# A helical minibinder against a Bifidobacterium longum leucine rich repeat variant

The starting design is a 75-residue, four-helix minibinder that lies against its target, a leucine rich repeat variant from Bifidobacterium longum, mainly through helices 1 and 4.

Target: MDDWHDRVLALLDGSGDARRAAFDPNPVVRAHAAGMPLPDRVVERLADDPAACVRARVAARPGLDAALMSTLAHDRDARVRRVLATRTDLDAETLRVLGTDLDARVLEAAGFPERARLIRMLPVEPDGPDARRGFGWRR

Starting binder: NEVEKAKKEFLEIIEEFNKKHPNLAEIIDNGEGNPEAAQKYLSPEEIDILDDFYDMVEQGSEHIRREIARQAAAQ

In silico complex, binder last:
């Protein structure tokens, strides 16, 4: 195990530097930095971080601006969208986007439990028994 | 005292997770270092392992942070 946990502990007890940690090679360290006070430009960079855990932490930030909300609502990773969906300050357009998500957990977090239930009930494999080779039905 | 206990628990939980998933460092490297690779190289199981790991780390971090705040308030 590398010493990333020592760098996390330093951030937690105030001896670490959040701006330096935002560029740490380890994504856990960057995710911890993403929850700390940082310049807007650094936050924008972390919103585009390759690690989903980092982008998810940005999605949880207090005072997240509308442009970042829109960007994160279209994130490729459902965990990021799910975290964003738990917010109580989503604007109507962002909420609309999350309400059309195909991921049931995102829908639940966004306040659409009936849509989530419907998604879970749909077959996610080949459509219907007559859509593909010989396995074309249920029951 | 409670802060040090929380830090020790944090490190122990991480160590136990590493023993359970000896390929964790590789999973993290694949998810971290190449944006295109994160979703392509990780199986659904590996993504779940990574999510569980990050959730565990966040919970441990919050526990430590609370104990630090309690100790500071008690001085």

The binder's F10, I14, F53, V57 and I64 cover a hydrophobic patch formed by the target's W4, V8, L9, L12 and V28. Binder K7 and D55 form salt bridges with target D13 and R79, respectively. Nothing here was made or tested; all structures and binding effects are computed.

## F53→Y

Binder F53, in helix 4, rests against the target's W4 and V28. F53→Y makes for a much worse predicted binder. The tyrosine keeps W4 but loses V28, and new salt bridges elsewhere do not compensate. Its hydroxyl probably suits this greasy spot poorly.

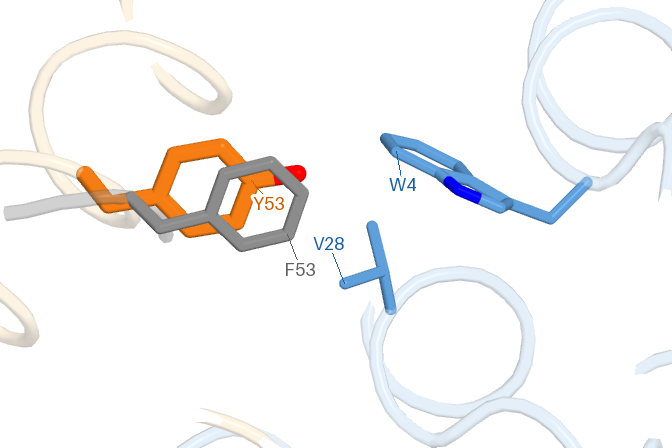
F53→Y beside target W4 and V28, with the old side chain gray, the new one orange and target residues blue. Only one of the repeated predictions is pictured each time, with dashes for its possible hydrogen bonds; some don't hold up in repeat predictions, and the text doesn't count them.

## N18→S

Binder N18, in helix 1, has no stable contact with the target. The short version for N18→S: likely no change in binding. Serine finds no partner either, and the working design keeps N18.

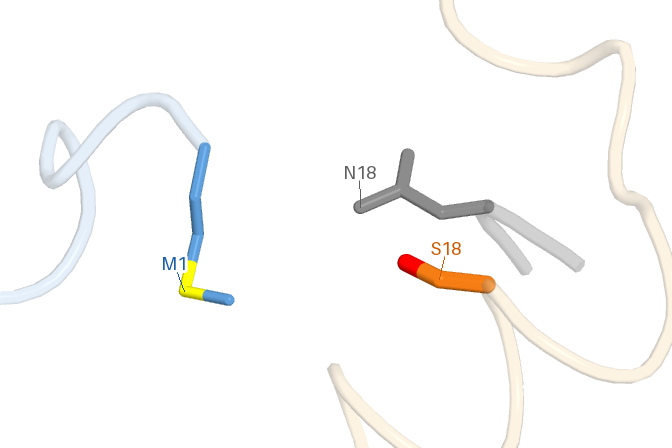
N18→S, with target M1.

## I68→A

Binder I68, in helix 4, leans on the target's D13. According to the structural model, I68→A decreases binding. Alanine loses the contact, presumably because it is too short, so isoleucine stays.

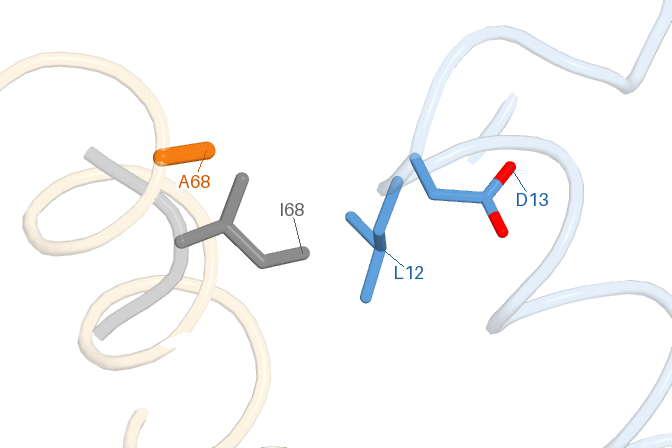
I68→A, with target L12 and D13.

## F10→W

Binder F10, in helix 1, touches the target's V8 and L9. With F10→W, the binder is expected to bind more strongly. The pose shifts, and the tryptophan adds target W4 and H5 to those contacts. Its larger ring probably covers the patch more completely. W10 enters the working design.

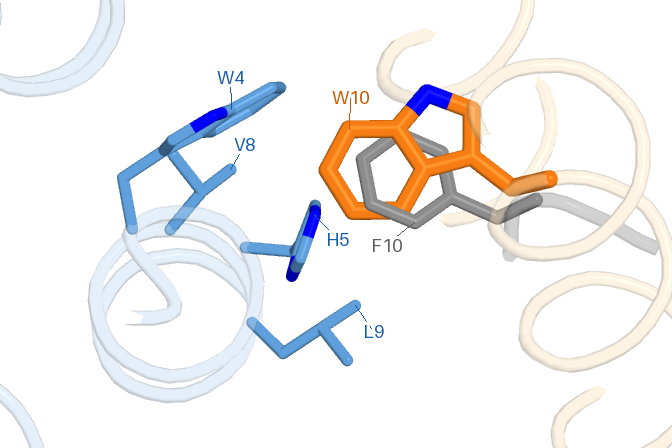
F10→W, with target W4, H5, V8 and L9.

## I68→A alongside W10

Binder I68 now touches the target's L12 as well as D13. The I68→A variant is predicted to be less able to bind. Alanine reaches neither residue, again suggesting that this edge of the interface needs some bulk. I68 remains.

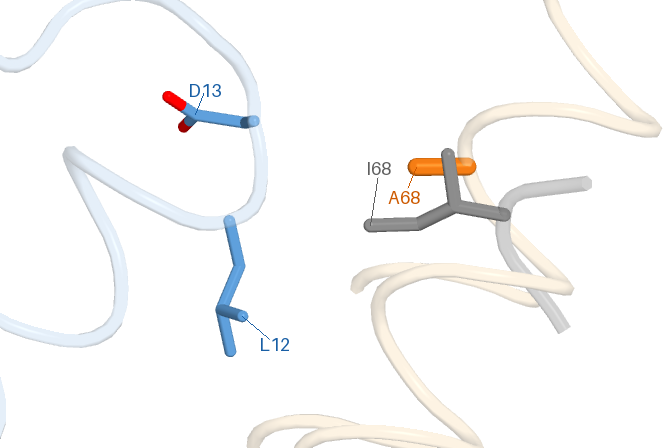
I68→A, with target L12 and D13.

## N34→D, A37→Q and E58→M

The binder's loop residue N34 and helix 3 residue A37 have no lasting contacts, while E58 in helix 4 grazes target R57. Once these swaps are in place, the modelled binder holds the target more tightly.

In a shifted pose, D34 meets target A51 and hydrogen-bonds to the backbone of A52 and C53, displacing binder E32 from that site. M58 lies against target H32, binder D29 gains a hydrogen bond to target W4, and Q37 stays free. A carboxylate is a good acceptor for backbone amides, which may explain the gain, though no swap is isolated. All three are carried forward.

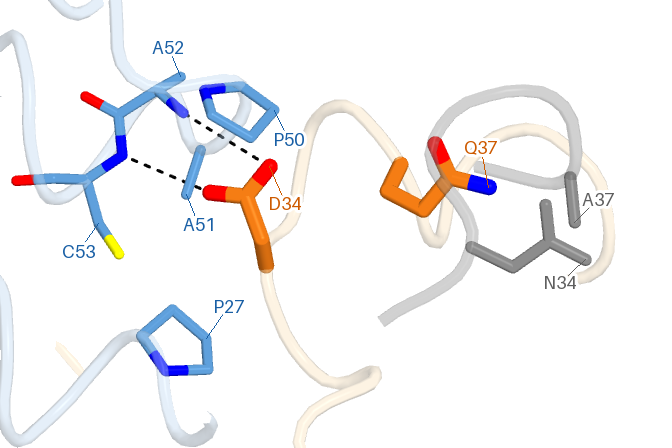
N34→D and A37→Q, with the old binder laid onto the new pose, near target P50, A51, A52 and C53.

## I14→N, P44→L and I47→M

Binder I14, in helix 1, touches target W4. In helix 4, P44 meets target R132, and I47 brushes R79 and R132. These swaps make for a far worse computed binder.

N14 hydrogen-bonds to target H5, L44 loses contact and M47 reaches target R138. The pose moves, and binder D34 loses its backbone hydrogen bonds. That loss, or a polar amide on the hydrophobic patch, could be responsible.

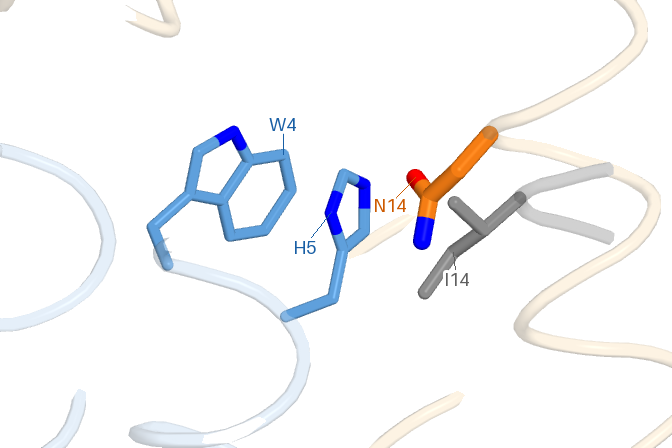
I14→N, with target W4 and H5.

## D29→E, E36→K and I68→A

Binder D29, in helix 2, touches target D2 and hydrogen-bonds to W4. E36, in helix 3, forms salt bridges with target R55 and R76, and I68 touches L12. The short version: likely much worse binding.

The pose shifts, and none of the new side chains holds a contact. Lysine is a poor match for arginines, so the charge reversal probably adds to the cost already seen for I68→A.

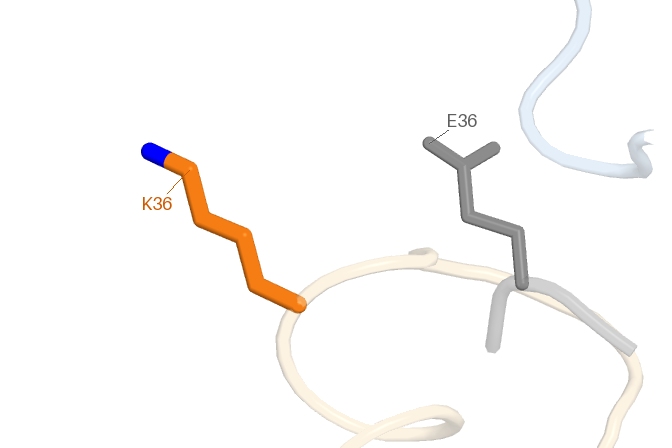
E36→K, with the old binder laid onto the new pose and no target residue close enough to draw.

## D48→P

Binder D48, in helix 4, has no regular partner on the target. According to the model, D48→P decreases binding. Proline only skims target R139, but binder D34 loses its backbone hydrogen bonds. Lacking an amide hydrogen, proline may disturb the helix and, indirectly, the loop's placement.

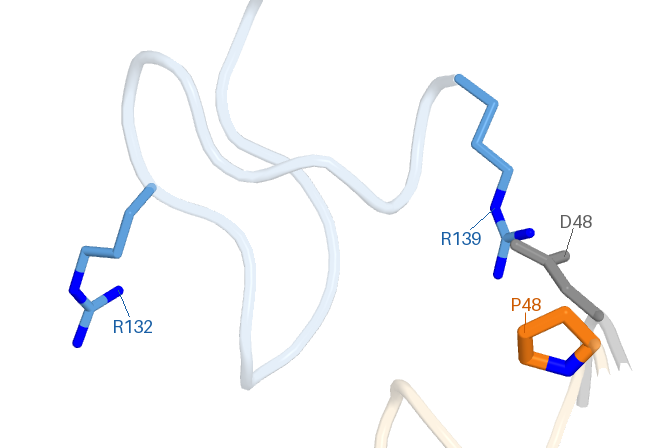
D48→P, with target R132 and R139.

## D34→E, D48→H and Y54→W

Binder D34 grips the target's A51–C53 stretch, D48 is free, and Y54 in helix 4 touches target V28 and C53. Edited this way, the binder is predicted to bind less strongly.

E34 keeps the hydrogen bond to target A52, loses the one to C53 and sits near the like-charged D77. W54 retains only target V28, and H48 finds nothing. Glutamate may be too long here, although the tryptophan could share the blame.

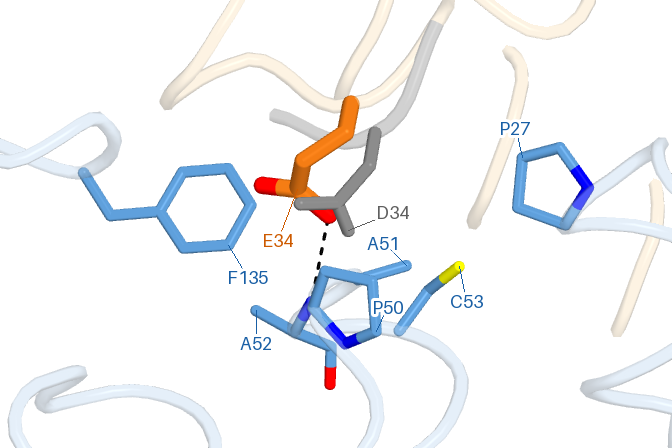
D34→E, with target P50, A51, A52 and C53.

## G31→A, D34→N and Y54→I

The binder's loop residue G31 lightly touches target P25, N26 and P27. D34 bonds to the target backbone, and Y54 meets target V28 and C53. This variant is expected to be less able to bind.

The pose shifts, A31 skims only target P25, and I54 keeps only C53. N34 has no stable contact, just as in the starting design, hinting that aspartate's charge matters as well as its size.

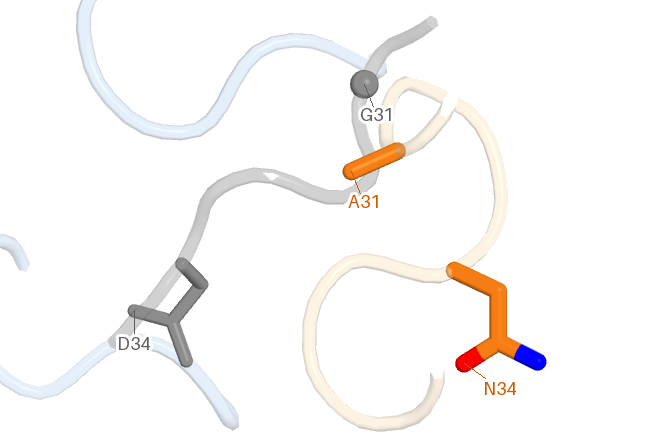
D34→N and G31→A, with the old binder laid onto the new pose and no target residue close enough to draw.

## I28→V, D51→E and Y54→H

Binder I28, in helix 2, touches target W4 and hydrogen-bonds through its backbone to N26. D51, in helix 4, pairs with target R79, and Y54 meets target V28 and C53. Once these swaps are made, the binder is predicted to bind more tightly.

The new valine preserves isoleucine's contacts, while H54 keeps only target C53. E51 now lies along target R79 as well as forming the salt bridge, and binder D34 settles closer against target A52. Glutamate's extra reach is a plausible cause, but the swaps cannot be separated. All three join the working design.

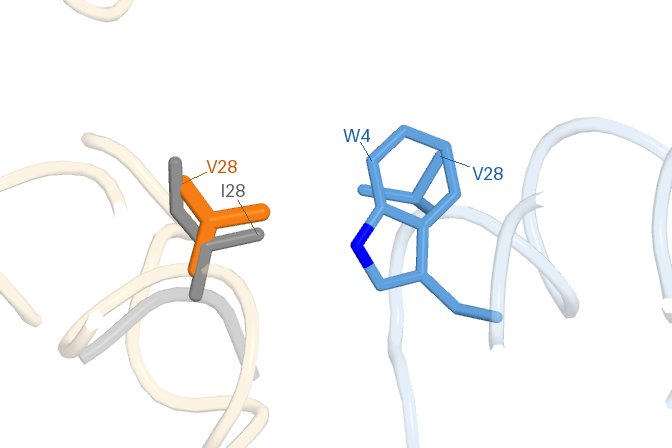
I28→V, with the target's W4 and V28.

## W10→F, V28→I and S61→A

Binder W10 spans target W4, H5, V8 and L9, binder V28 touches W4, and S61 in helix 4 hydrogen-bonds to target H32. These swaps make for a much worse predicted binder.

It docks differently, with the new residues against target M121, L122 and P126. F10 and I28 both suited the original site earlier, so losing the serine's hydrogen bond may matter, or the combination may.

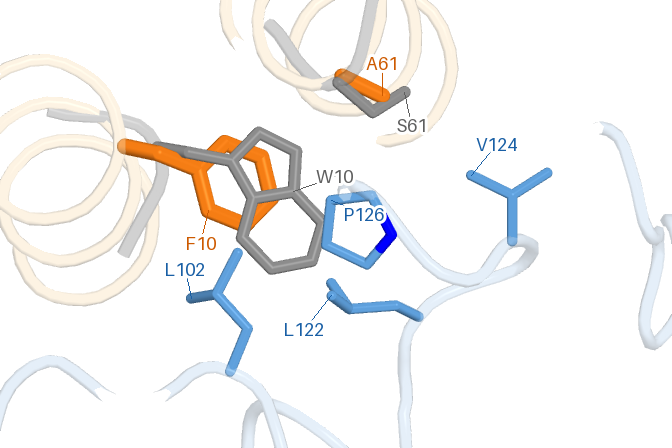
W10→F and S61→A, with the old binder laid onto the new pose, near target L102, L122, V124 and P126.

## I47→D, E51→Y and V57→Y

In the binder's helix 4, I47 grazes target R79, E51 pairs with it, and V57 touches target W4. The short version: likely far worse binding.

D47 bridges to target R79 but lies near D77, and both tyrosines make broad contacts. However, the pose shifts, binder W10 loses target W4, and binder K7 loses its salt bridge. Y57, reaching across target W4, H5 and V8, probably crowds a patch that was already filled.

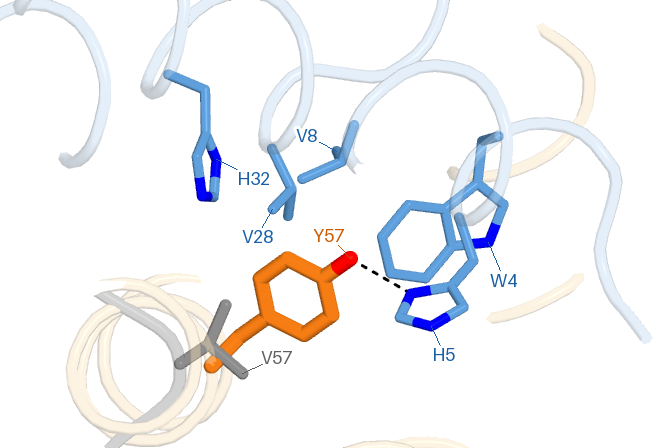
V57→Y, with target W4, H5, V8, V28 and H32.

## V28→Y, Q39→R and I64→K

Binder V28 touches target W4, Q39 in helix 3 hydrogen-bonds to target R79, and I64 in helix 4 rests on target L12. According to the model, these swaps sharply decrease binding.

Y28 meets target W4 and V28 but loses the backbone bond to N26, while R39 and K64 hold nothing. Placing arginine near arginine, and lysine near leucine, is probably costly.

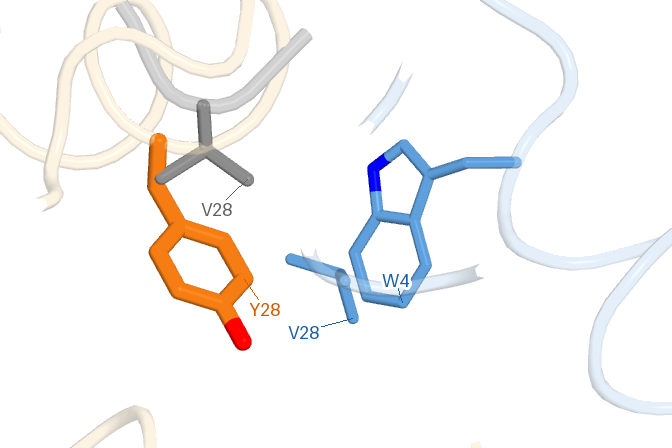
V28→Y, with the target's W4 and V28.

## D29→L, D34→I and E51→D

Binder D29 hydrogen-bonds to target W4, D34 to the backbone of target A52 and C53, and E51 pairs with target R79. With these swaps, the binder is expected to bind far less strongly.

In a shifted pose, L29 meets target M1 and D2, I34 is free, and D51 turns to the backbone of target G136. Binder E36 also loses target A52 and R55. Aliphatic side chains cannot replace the hydrogen bonds, which likely unseats this region.

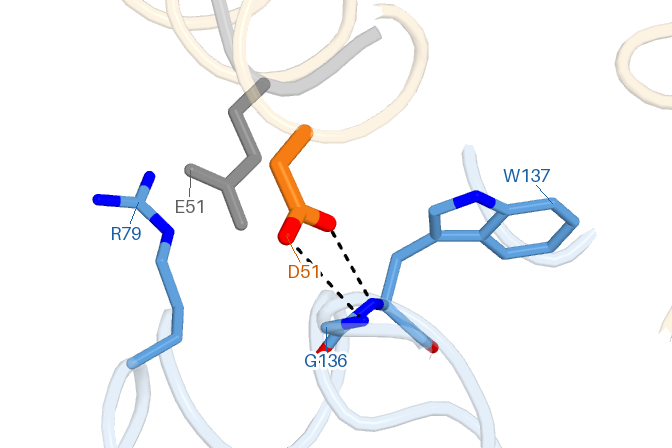
E51→D, with target R79, G136 and W137.

## G31→S, D34→Y and E36→F

Binder G31 brushes target P25–P27, while D34 and E36 bond to the target backbone at A52, with E36 also bridging to R55 and R76. This variant is predicted to be much less able to bind.

The pose moves, S31 remains peripheral, Y34 touches only target P50, and F36 has no partner. Binder E51 loses target R79 too. Aromatic rings seem poor substitutes for carboxylates at this polar site.

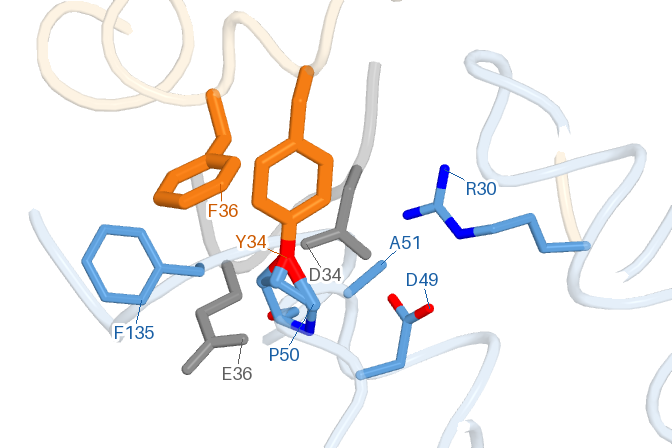
D34→Y and E36→F, with the old binder laid onto the new pose, near target R30, D49, P50 and A51.

## D29→I, D34→F and I47→Q

Binder D29 bonds to target W4, D34 holds target A51–C53, and I47 grazes target R79. Once these swaps are in place, the modelled binder holds on far more loosely.

The pose shifts, I29 touches target W4 and N26 without a hydrogen bond, and F34 and Q47 are free. Binder E36 again loses target A52 and R55, suggesting that it depends on the nearby aspartates for positioning.

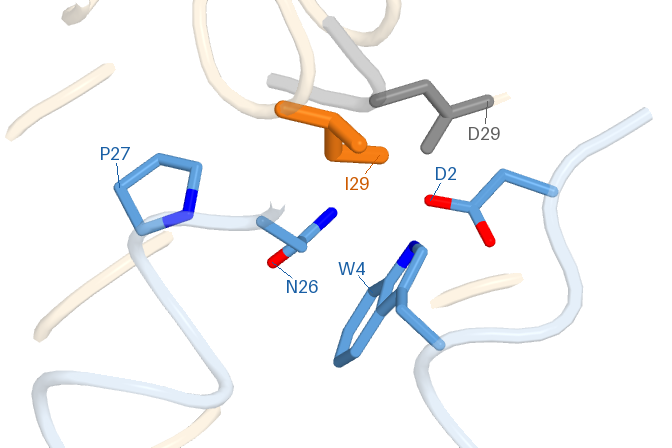
D29→I, with the old binder laid onto the new pose, near target D2, W4, N26 and P27.

## W10→F, E36→V and M58→L

Binder W10 covers target W4, H5, V8 and L9, E36 bridges to target R55 and R76, and M58 touches target H32 and R57. These swaps make for a far worse computed binder.

F10 gives up target W4 and H5, V36 touches only D77, and L58 keeps only H32. The smaller ring and the lost salt bridges probably both contribute.

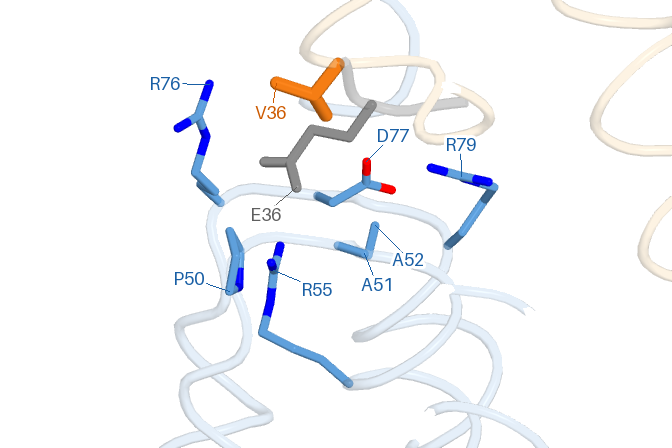
E36→V, with target A52, R55, R76, D77 and R79.

## What the target wants

The best design carries F10→W, I28→V, N34→D, A37→Q, D51→E, Y54→H and E58→M. It is predicted to bind far better than the start, with a confidently modelled interface.

Final binder: NEVEKAKKEWLEIIEEFNKKHPNLAEIVDNGEGDPEQAQKYLSPEEIDILEDFHDMVMQGSEHIRREIARQAAAQ

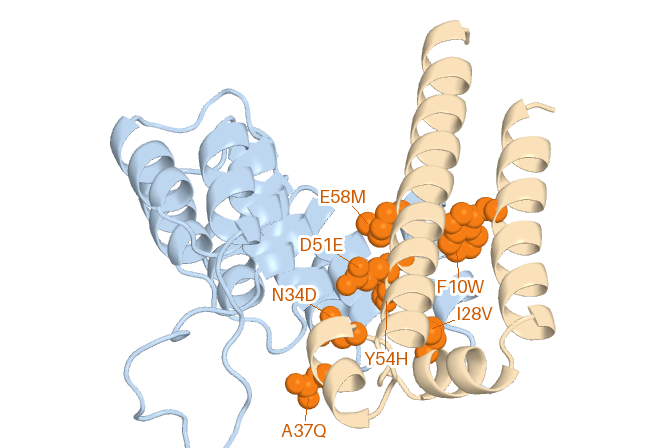
The final complex, with the target pale blue, the binder pale orange and side chains that differ from the start as orange spheres.

Over the target's W4, V8, L9 and L12, the predictions favor well-fitted hydrophobic side chains on the binder: tryptophan at 10, phenylalanine at 53, and aliphatic residues at 14, 28, 57, 64 and 68. Single swaps support W10, F53 and I68, while the other preferences rest on combined swaps. Around this patch, binder K7 pairs with target D13, D29 bonds to W4, and S61 and M58 meet H32.

At the target's A51–C53 stretch and nearby arginines, the predictions favor well-placed acids: binder D34 for the backbone, E36 for R55 and R76, and E51 for R79, supported by Q39. They disfavor replacing those acids with hydrophobic or positive groups, putting polar or oversized residues on the hydrophobic patch, and introducing proline at 48. New contacts appear to help only when the existing ones survive.